Point mutations in a nanobody designed against a YdhG-like protein

The target was a YdhG-like domain-containing protein from Micrococcales. The binding site spanned several loops and the strands and helices beside them. All structures and binding effects described here were estimated by computation and would need to be confirmed by experiment.

Target sequence: MGTAVITYLSTIDGADRAALERVYKIAREIVPEAQEGTSYGMAALIYRGKGLIATVRAKKFLALYPYSGAVVAANLNVLANFETTTGSIHYSAEHQLPDIALQSIVTARRAEIDAKTR

Starting nanobody (VHH) sequence: EVQLVESGGGVVQPGGSLRLSCAASGFTLSEYLMFWYRQAAGIERELIASIGVGGFTDYVDSVKGRFTISRDNSENTMYLQMNSLRAEDTGLYYCAKANEELGLDEDTVRDYVYWGQGTLVTVSS

In silico complex, binder last:
Amino acid sequence: MGTAVITYLSTIDGADRAALERVYKIAREIVPEAQEGTSYGMAALIYRGKGLIATVRAKKFLALYPYSGAVVAANLNVLANFETTTGSIHYSAEHQLPDIALQSIVTARRAEIDAKTR
Amino acid sequence: EVQLVESGGGVVQPGGSLRLSCAASGFTLSEYLMFWYRQAAGIERELIASIGVGGFTDYVDSVKGRFTISRDNSENTMYLQMNSLRAEDTGLYYCAKANEELGLDEDTVRDYVYWGQGTLVTVSS
């Protein structure tokens, strides 16, 4: 198992680190076979050779990347209180995604990866 | 307005080195996912290197160990150091910026980036 996520998180302290860690914890609960790696220059969880999710600290927010615009679009109802782009979701340590939203996003991305590797 | 200007291309012998630059304006380069692509004649653009907000880098197998992506935040410039160049490295090299308003889609990432105009690298004996 790689260490890219643990290594990245070690450079972040405080509430931001805890918020990022929480996302990865929930993602691993849904996809326990996901492994740490890199995808598109970000520390990420990798599932069946594809980026499952990555979450990183940006200058003004924390960002979640499900590596799929379709996954973001399919989950807009649970993301109503969060700023989104076509392929990313913005949050903060003070305003984190609820468990249900994270579970829905990760489940959708896993299903998308599974469909493309059949 | 997002602008990306590549430079540093040229003609070089096999085994030689070049350093490509991508000067960025209209955004802070270190806050976004940035890429180098290349395009040989007759084929689609190929992603060859990535650098992300956390400073992690990623490379395709054909360039690992020979190419290094880096950035200089004070100059708002990204670089591709290319060593041990081979004839098959010949092509038009593009820098690319992730479009944060469009996000990142792993299957169609080329559709979610801003492109520079490219700089030509020719490796010839």
């Amino acid at each position: 198992m790689g260490t890219a996520v643990i290594t990245y998180l070690s450079t972040i302290d405080g509430a931001d680190r805890a918020a990022l860690e929480r996302v990865y914890k929930i993602a691993r609960e849904i996809v326990p076979e996901a492994q740490e790696g890199t995808s598109y220059g970000m520390a990420a969880l990798i599932y069946r050779g594809k980026g499952l999710i990555a979450t990183v600290r940006a200058k003004k927010f924390l960002a979640l990347y499900p590596y799929s615009g379709a996954v973001v679009a399919a989950n807009l109802n649970v993301l109503a209180n969060f700023e989104t782009t076509t392929g990313s979701i913005h949050y903060s340590a003070e305003h984190q995604l609820p468990d249900i939203a994270l579970q829905s996003i990760v489940t959708a991305r896993r299903a998308e990866i599974d469909a493309k590797t059949r | 307005e997002v602008q990306l200007v590549e430079s540093g291309g040229g003609v070089v012998q096999p085994g030689g080195s070049l350093r490509l630059s991508c000067a960025a304006s209209g955004f802070t380069l270190s806050e976004y996912l940035m890429f180098w692509y290349r395009q040989a004649a007759g084929i689609e653009r190929e992603l060859i290197a990535s650098i992300g907000v956390g400073g992690f880098t990623d490379y395709v197998d054909s360039v690992k160990g020979r190419f290094t992506i880096s950035r200089d935040n004070s100059e708002n410039t990204m670089y591709l150091q290319m060593n041990s160049l081979r004839a098959e490295d010949t092509g038009l090299y593009y820098c690319a910026k992730a479009n944060e308003e469009l996000g990142l889609d792993e299957d169609t990432v080329r559709d979610y980036v801003y492109w520079g105009q490219g700089t030509l690298v020719t490796v010839s004996s």

Residues were numbered sequentially along each chain, not by an antibody scheme; those not marked as the target's belong to the nanobody. The site included a stretch around target Y40, G41 and M42, the aromatic target residues Y65 and Y67, and the basic target residues K50, R109 and K116. Each candidate was a single mutation of the baseline, the best design up to that point, and was compared with it. A mutation was carried forward only if its candidate became the baseline.

1. E101L replaced a CDR3 glutamate that grazed target T85 and T86. By the model, the candidate was less likely to bind. No reliable bound arrangement emerged, and the faint original contacts did little to explain the loss.

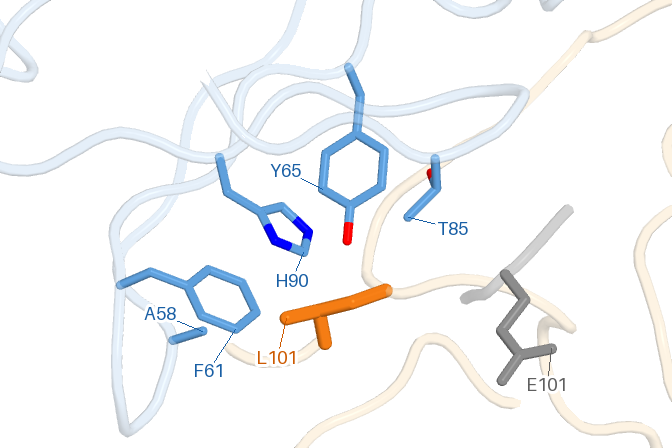
E101L overlaid on the baseline pose near target F61, Y65 and T85, with the old side chain gray, the new one orange and target residues blue. The close-ups each come from a single predicted structure, whose polar contacts are dashed; the text goes by what most predictions agree on, which may be fewer bonds.

2. D58Q exchanged a CDR2 aspartate, in light contact with target T38, S39, Y40 and G41, for a longer, neutral amide. Binding was predicted to be less likely. The nanobody could not be placed with confidence; the charge or short reach of aspartate may have suited this stretch better.

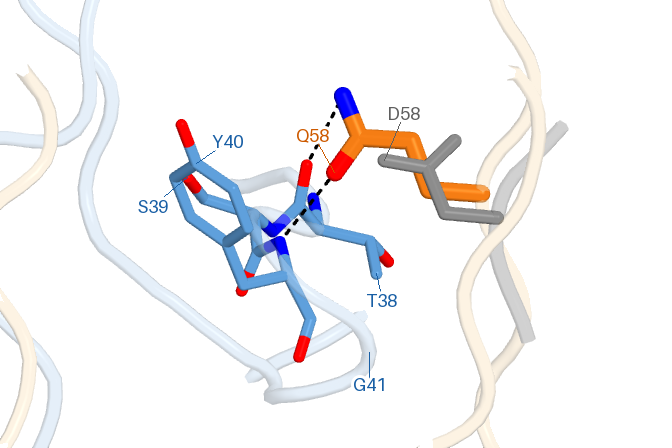
D58Q beside target T38, S39, Y40 and G41.

3. E100R reversed the charge of a CDR3 residue that brushed target F61 and T85. The model rated this candidate less likely to bind and left its placement uncertain. Arginine may have been too long or unfavorably charged, but the sparse contacts established neither.

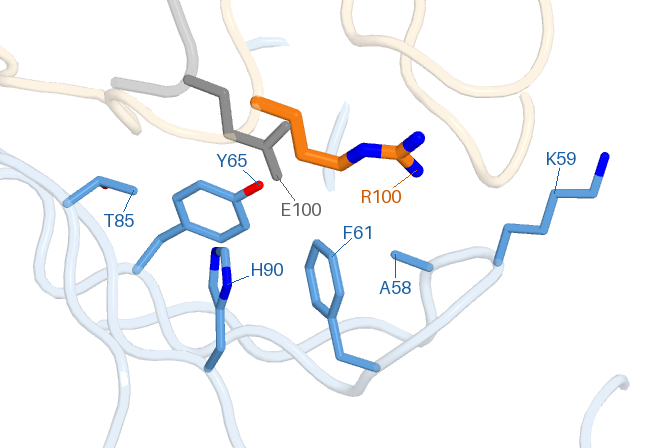
E100R near target K59, F61, Y65 and T85.

4. V109L lengthened a CDR3 side chain that rested against target Y40. The candidate was more likely to bind, by the model, and became the baseline. Leucine kept that contact, perhaps fitting the ring more closely. Elsewhere, D58 gained hydrogen bonds to target T38 and the backbone of target S39, which may also have helped, while E31 lost its packing against target K59.

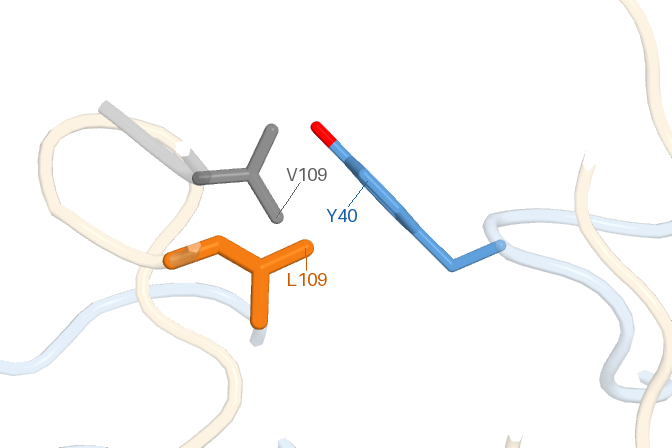
V109L beside target Y40.

5. G52N added a side chain to a CDR2 glycine whose backbone was hydrogen-bonded to that of target G41. In the model, binding became far less likely, and no dependable pose was found. Such a close approach of two backbones probably left little room for a side chain.

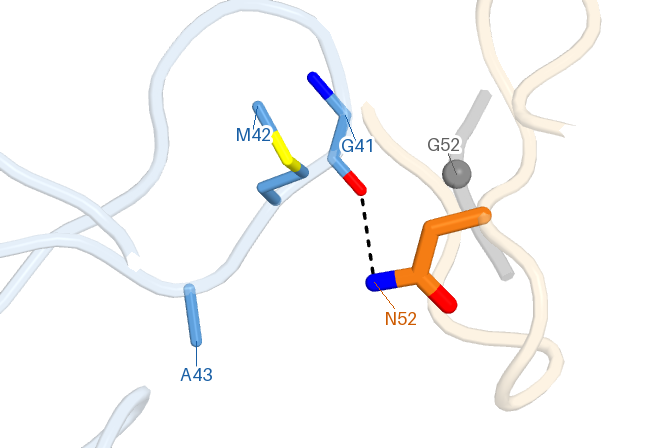
G52N near target G41, M42 and A43.

6. V53I enlarged a CDR2 residue that only just reached target G41. Predicted to be more likely to bind, this candidate became the baseline. Isoleucine lay against target V56, and the added hydrophobic contact apparently outweighed two losses: the F56 contact with target T7 and a backbone hydrogen bond between L104 and target G87.

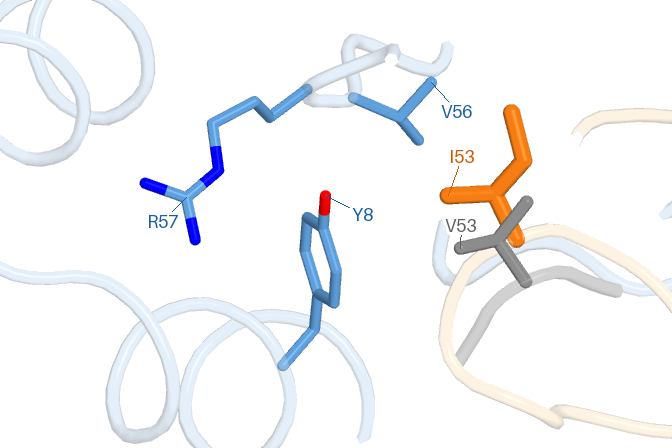
V53I near target Y8, V56 and R57.

7. D58Q was tested again on the updated baseline, where the aspartate was hydrogen-bonded to target T38 and to the backbone of target S39, Y40 and G41. The model found the candidate far less likely to bind and could not position it reliably. A short carboxylate can accept several hydrogen bonds at once, a network that glutamine probably could not reproduce. The penalty was larger than in candidate 2, consistent with the aspartate now being more fully engaged.

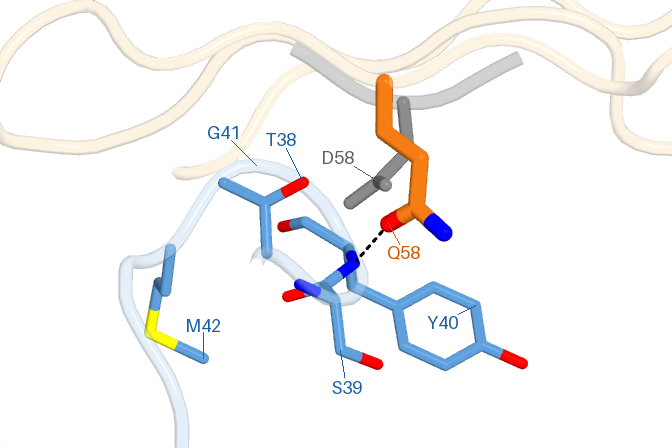
D58Q alongside the target segment from T38 to M42.

8. L104P altered a CDR3 leucine that contacted target Y40, Y65 and Y67 and shared a backbone hydrogen bond with target S68. The result was far less likely to bind, by the model. Proline still met those tyrosines and also reached target M42, but the hydrogen bond disappeared. So did the contacts of F56 with target A43, G103 with target T85 and D105 with target G69. Being rigid and lacking an amide hydrogen, proline probably distorted the loop.

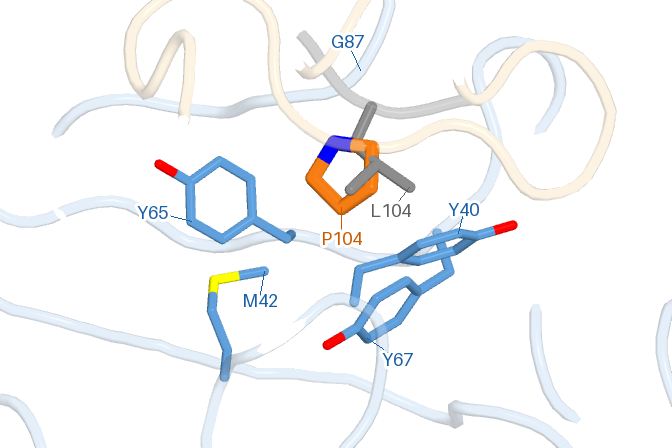
L104P among target Y40, M42, Y65, Y67 and G87.

9. G52E put an acidic side chain on the CDR2 position that paired with the backbone of target G41. The computed likelihood of binding fell sharply, and the bound arrangement was unresolved. Since neutral asparagine had also fared badly, crowding or the loss of glycine's backbone freedom seemed a likelier cause than charge.

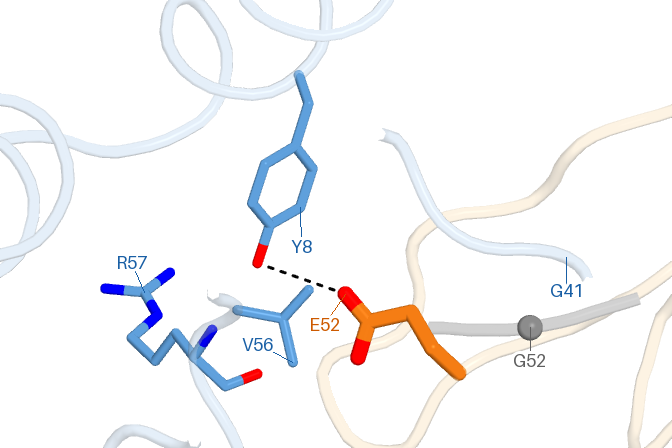
G52E near target Y8, G41, V56 and R57.

10. E106I replaced a CDR3 glutamate that formed salt bridges with target R109 and K116, touched target Y40 and shared a backbone hydrogen bond with target Y67. According to the model, this candidate was far less likely to bind. Isoleucine lay against both tyrosines but made neither the salt bridges nor the hydrogen bond. Nonpolar contact appeared to be a poor substitute beside this basic patch.

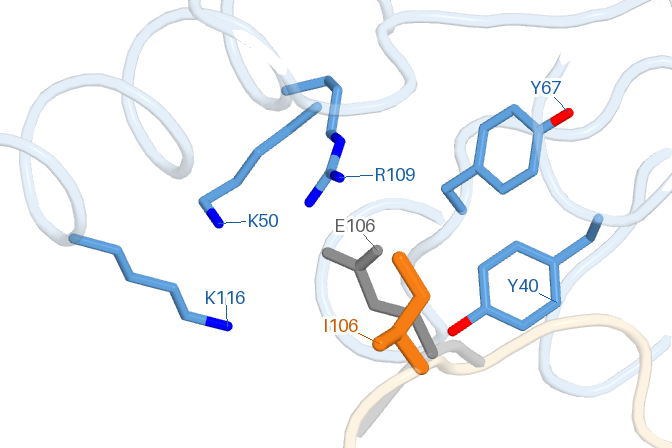
E106I among target Y40, K50, Y67, R109 and K116.

11. F56K substituted lysine for a CDR2 phenylalanine nestled among target A4, Y8, T38, G41, M42 and A43. The mutation made binding far less likely in the model, which gave no trustworthy complex. This largely nonpolar pocket presumably favored a broad ring over a charge that would be costly to bury.

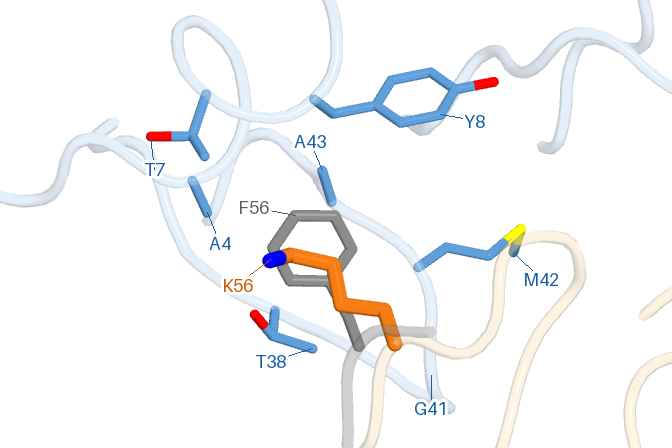
F56K among target A4, Y8, T38, M42 and A43.

12. A98L enlarged a CDR3 alanine that had no consistent contact with the target. The model judged the candidate more likely to bind, and it became the baseline. Leucine itself only skimmed target Y65, but I53 now reached target Y8, Y112 met target T86, and L104 regained its backbone hydrogen bond with target G87. G103 and D105 lost contacts with target T85 and G69, respectively. The benefit was probably indirect, arising from a shift in how the loops sat.

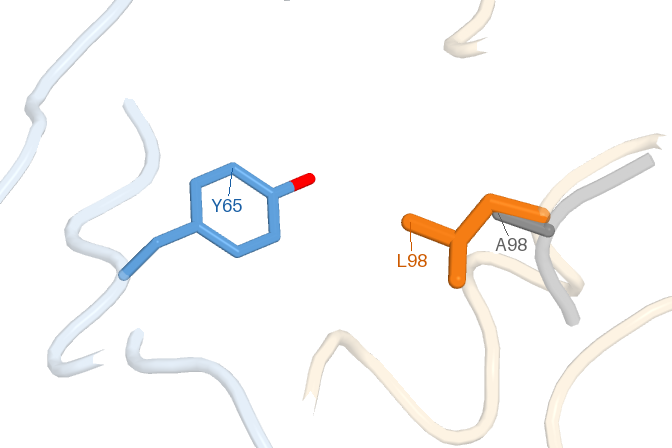
A98L near target Y65.

13. Y112H placed a smaller ring at a CDR3 position that leaned on target T86. Binding was more likely, by the model, making this candidate the baseline. Histidine kept the contact, D105 returned to target G69, and E31 lost its salt bridge with target K59. These changes did not clearly explain the gain.

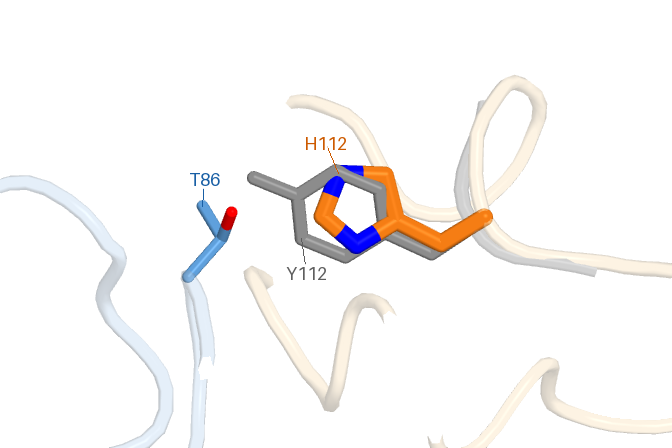
Y112H beside target T86.

14. E106K reversed the charge of the CDR3 glutamate, which now formed salt bridges with target K50 and R109 and still contacted target Y40 and Y67. The candidate was computed to be less likely to bind. Lysine kept the backbone hydrogen bond to target Y67 and formed a salt bridge with target E112, but sat close to the positive charges of target R109 and K116. F35 also lost contact with target Y40, and L104 its hydrogen bond to target G87. Together with E106I, the result suggested a preference for negative charge here.

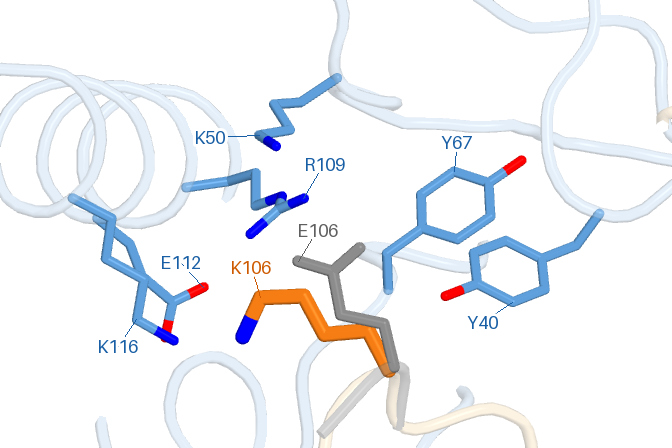
E106K among target K50, Y67, R109, E112 and K116.

15. F35I swapped a CDR1 ring that lay against target Y40 for a smaller, branched side chain. By the model, this left the nanobody less likely to bind. Isoleucine made no lasting target contact, and L33 shifted from target M42 to target Y40. A restored salt bridge between E31 and target K59 and a new hydrogen bond from S50 to the backbone of target G41 apparently did not make up for the lost aromatic contact.

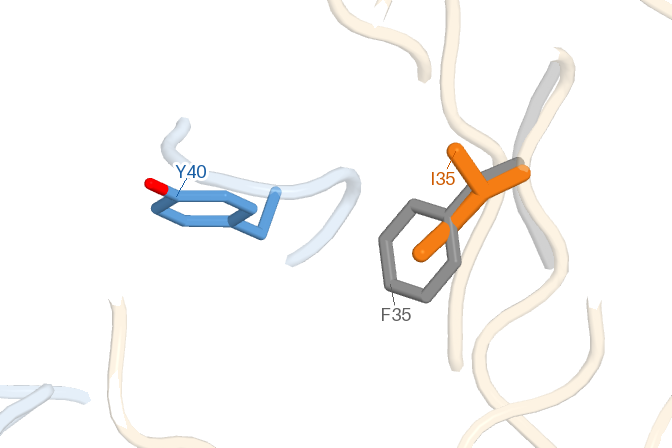
F35I near target Y40.

The best design overall was candidate 13, carrying V53I+A98L+V109L+Y112H. By the model, it was far more likely to bind than the starting nanobody, and its interface was predicted with confidence.

Final sequence: EVQLVESGGGVVQPGGSLRLSCAASGFTLSEYLMFWYRQAAGIERELIASIGIGGFTDYVDSVKGRFTISRDNSENTMYLQMNSLRAEDTGLYYCAKLNEELGLDEDTLRDHVYWGQGTLVTVSS

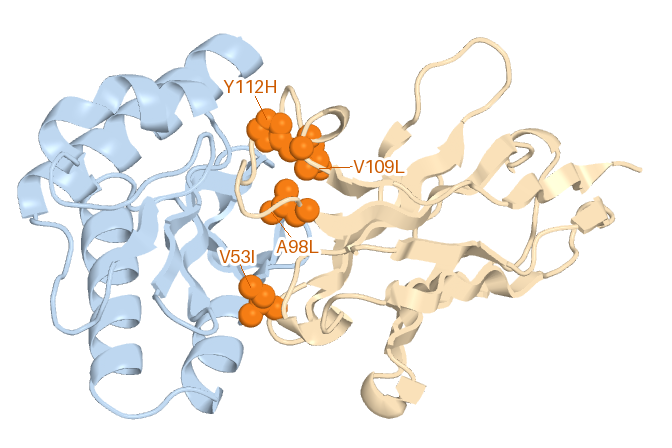
The final complex, with the target pale blue, the nanobody pale orange and the side chains of V53I+A98L+V109L+Y112H as orange spheres.

The predictions favored a binder that surrounded target Y40 with mostly hydrophobic side chains, including F35, L47, L104 and L109, with an aromatic ring preferred to isoleucine at position 35. In CDR2, they favored glycine at 52 for backbone pairing with target G41, isoleucine at 53 against target Y8 and V56, phenylalanine at 56 in the nonpolar pocket, and aspartate at 58 for hydrogen bonds along target T38 to G41. In CDR3, they favored glutamate at 106 facing the basic patch and a backbone able to hydrogen-bond with target T86 and G87. Leucine at 98, histidine at 112 and the glutamates at 100 and 101 were also preferred, for less evident reasons. The changes most strongly disfavored were an added side chain at 52, lysine at 56, glutamine at 58, proline at 104 and a nonpolar replacement for the acid at 106.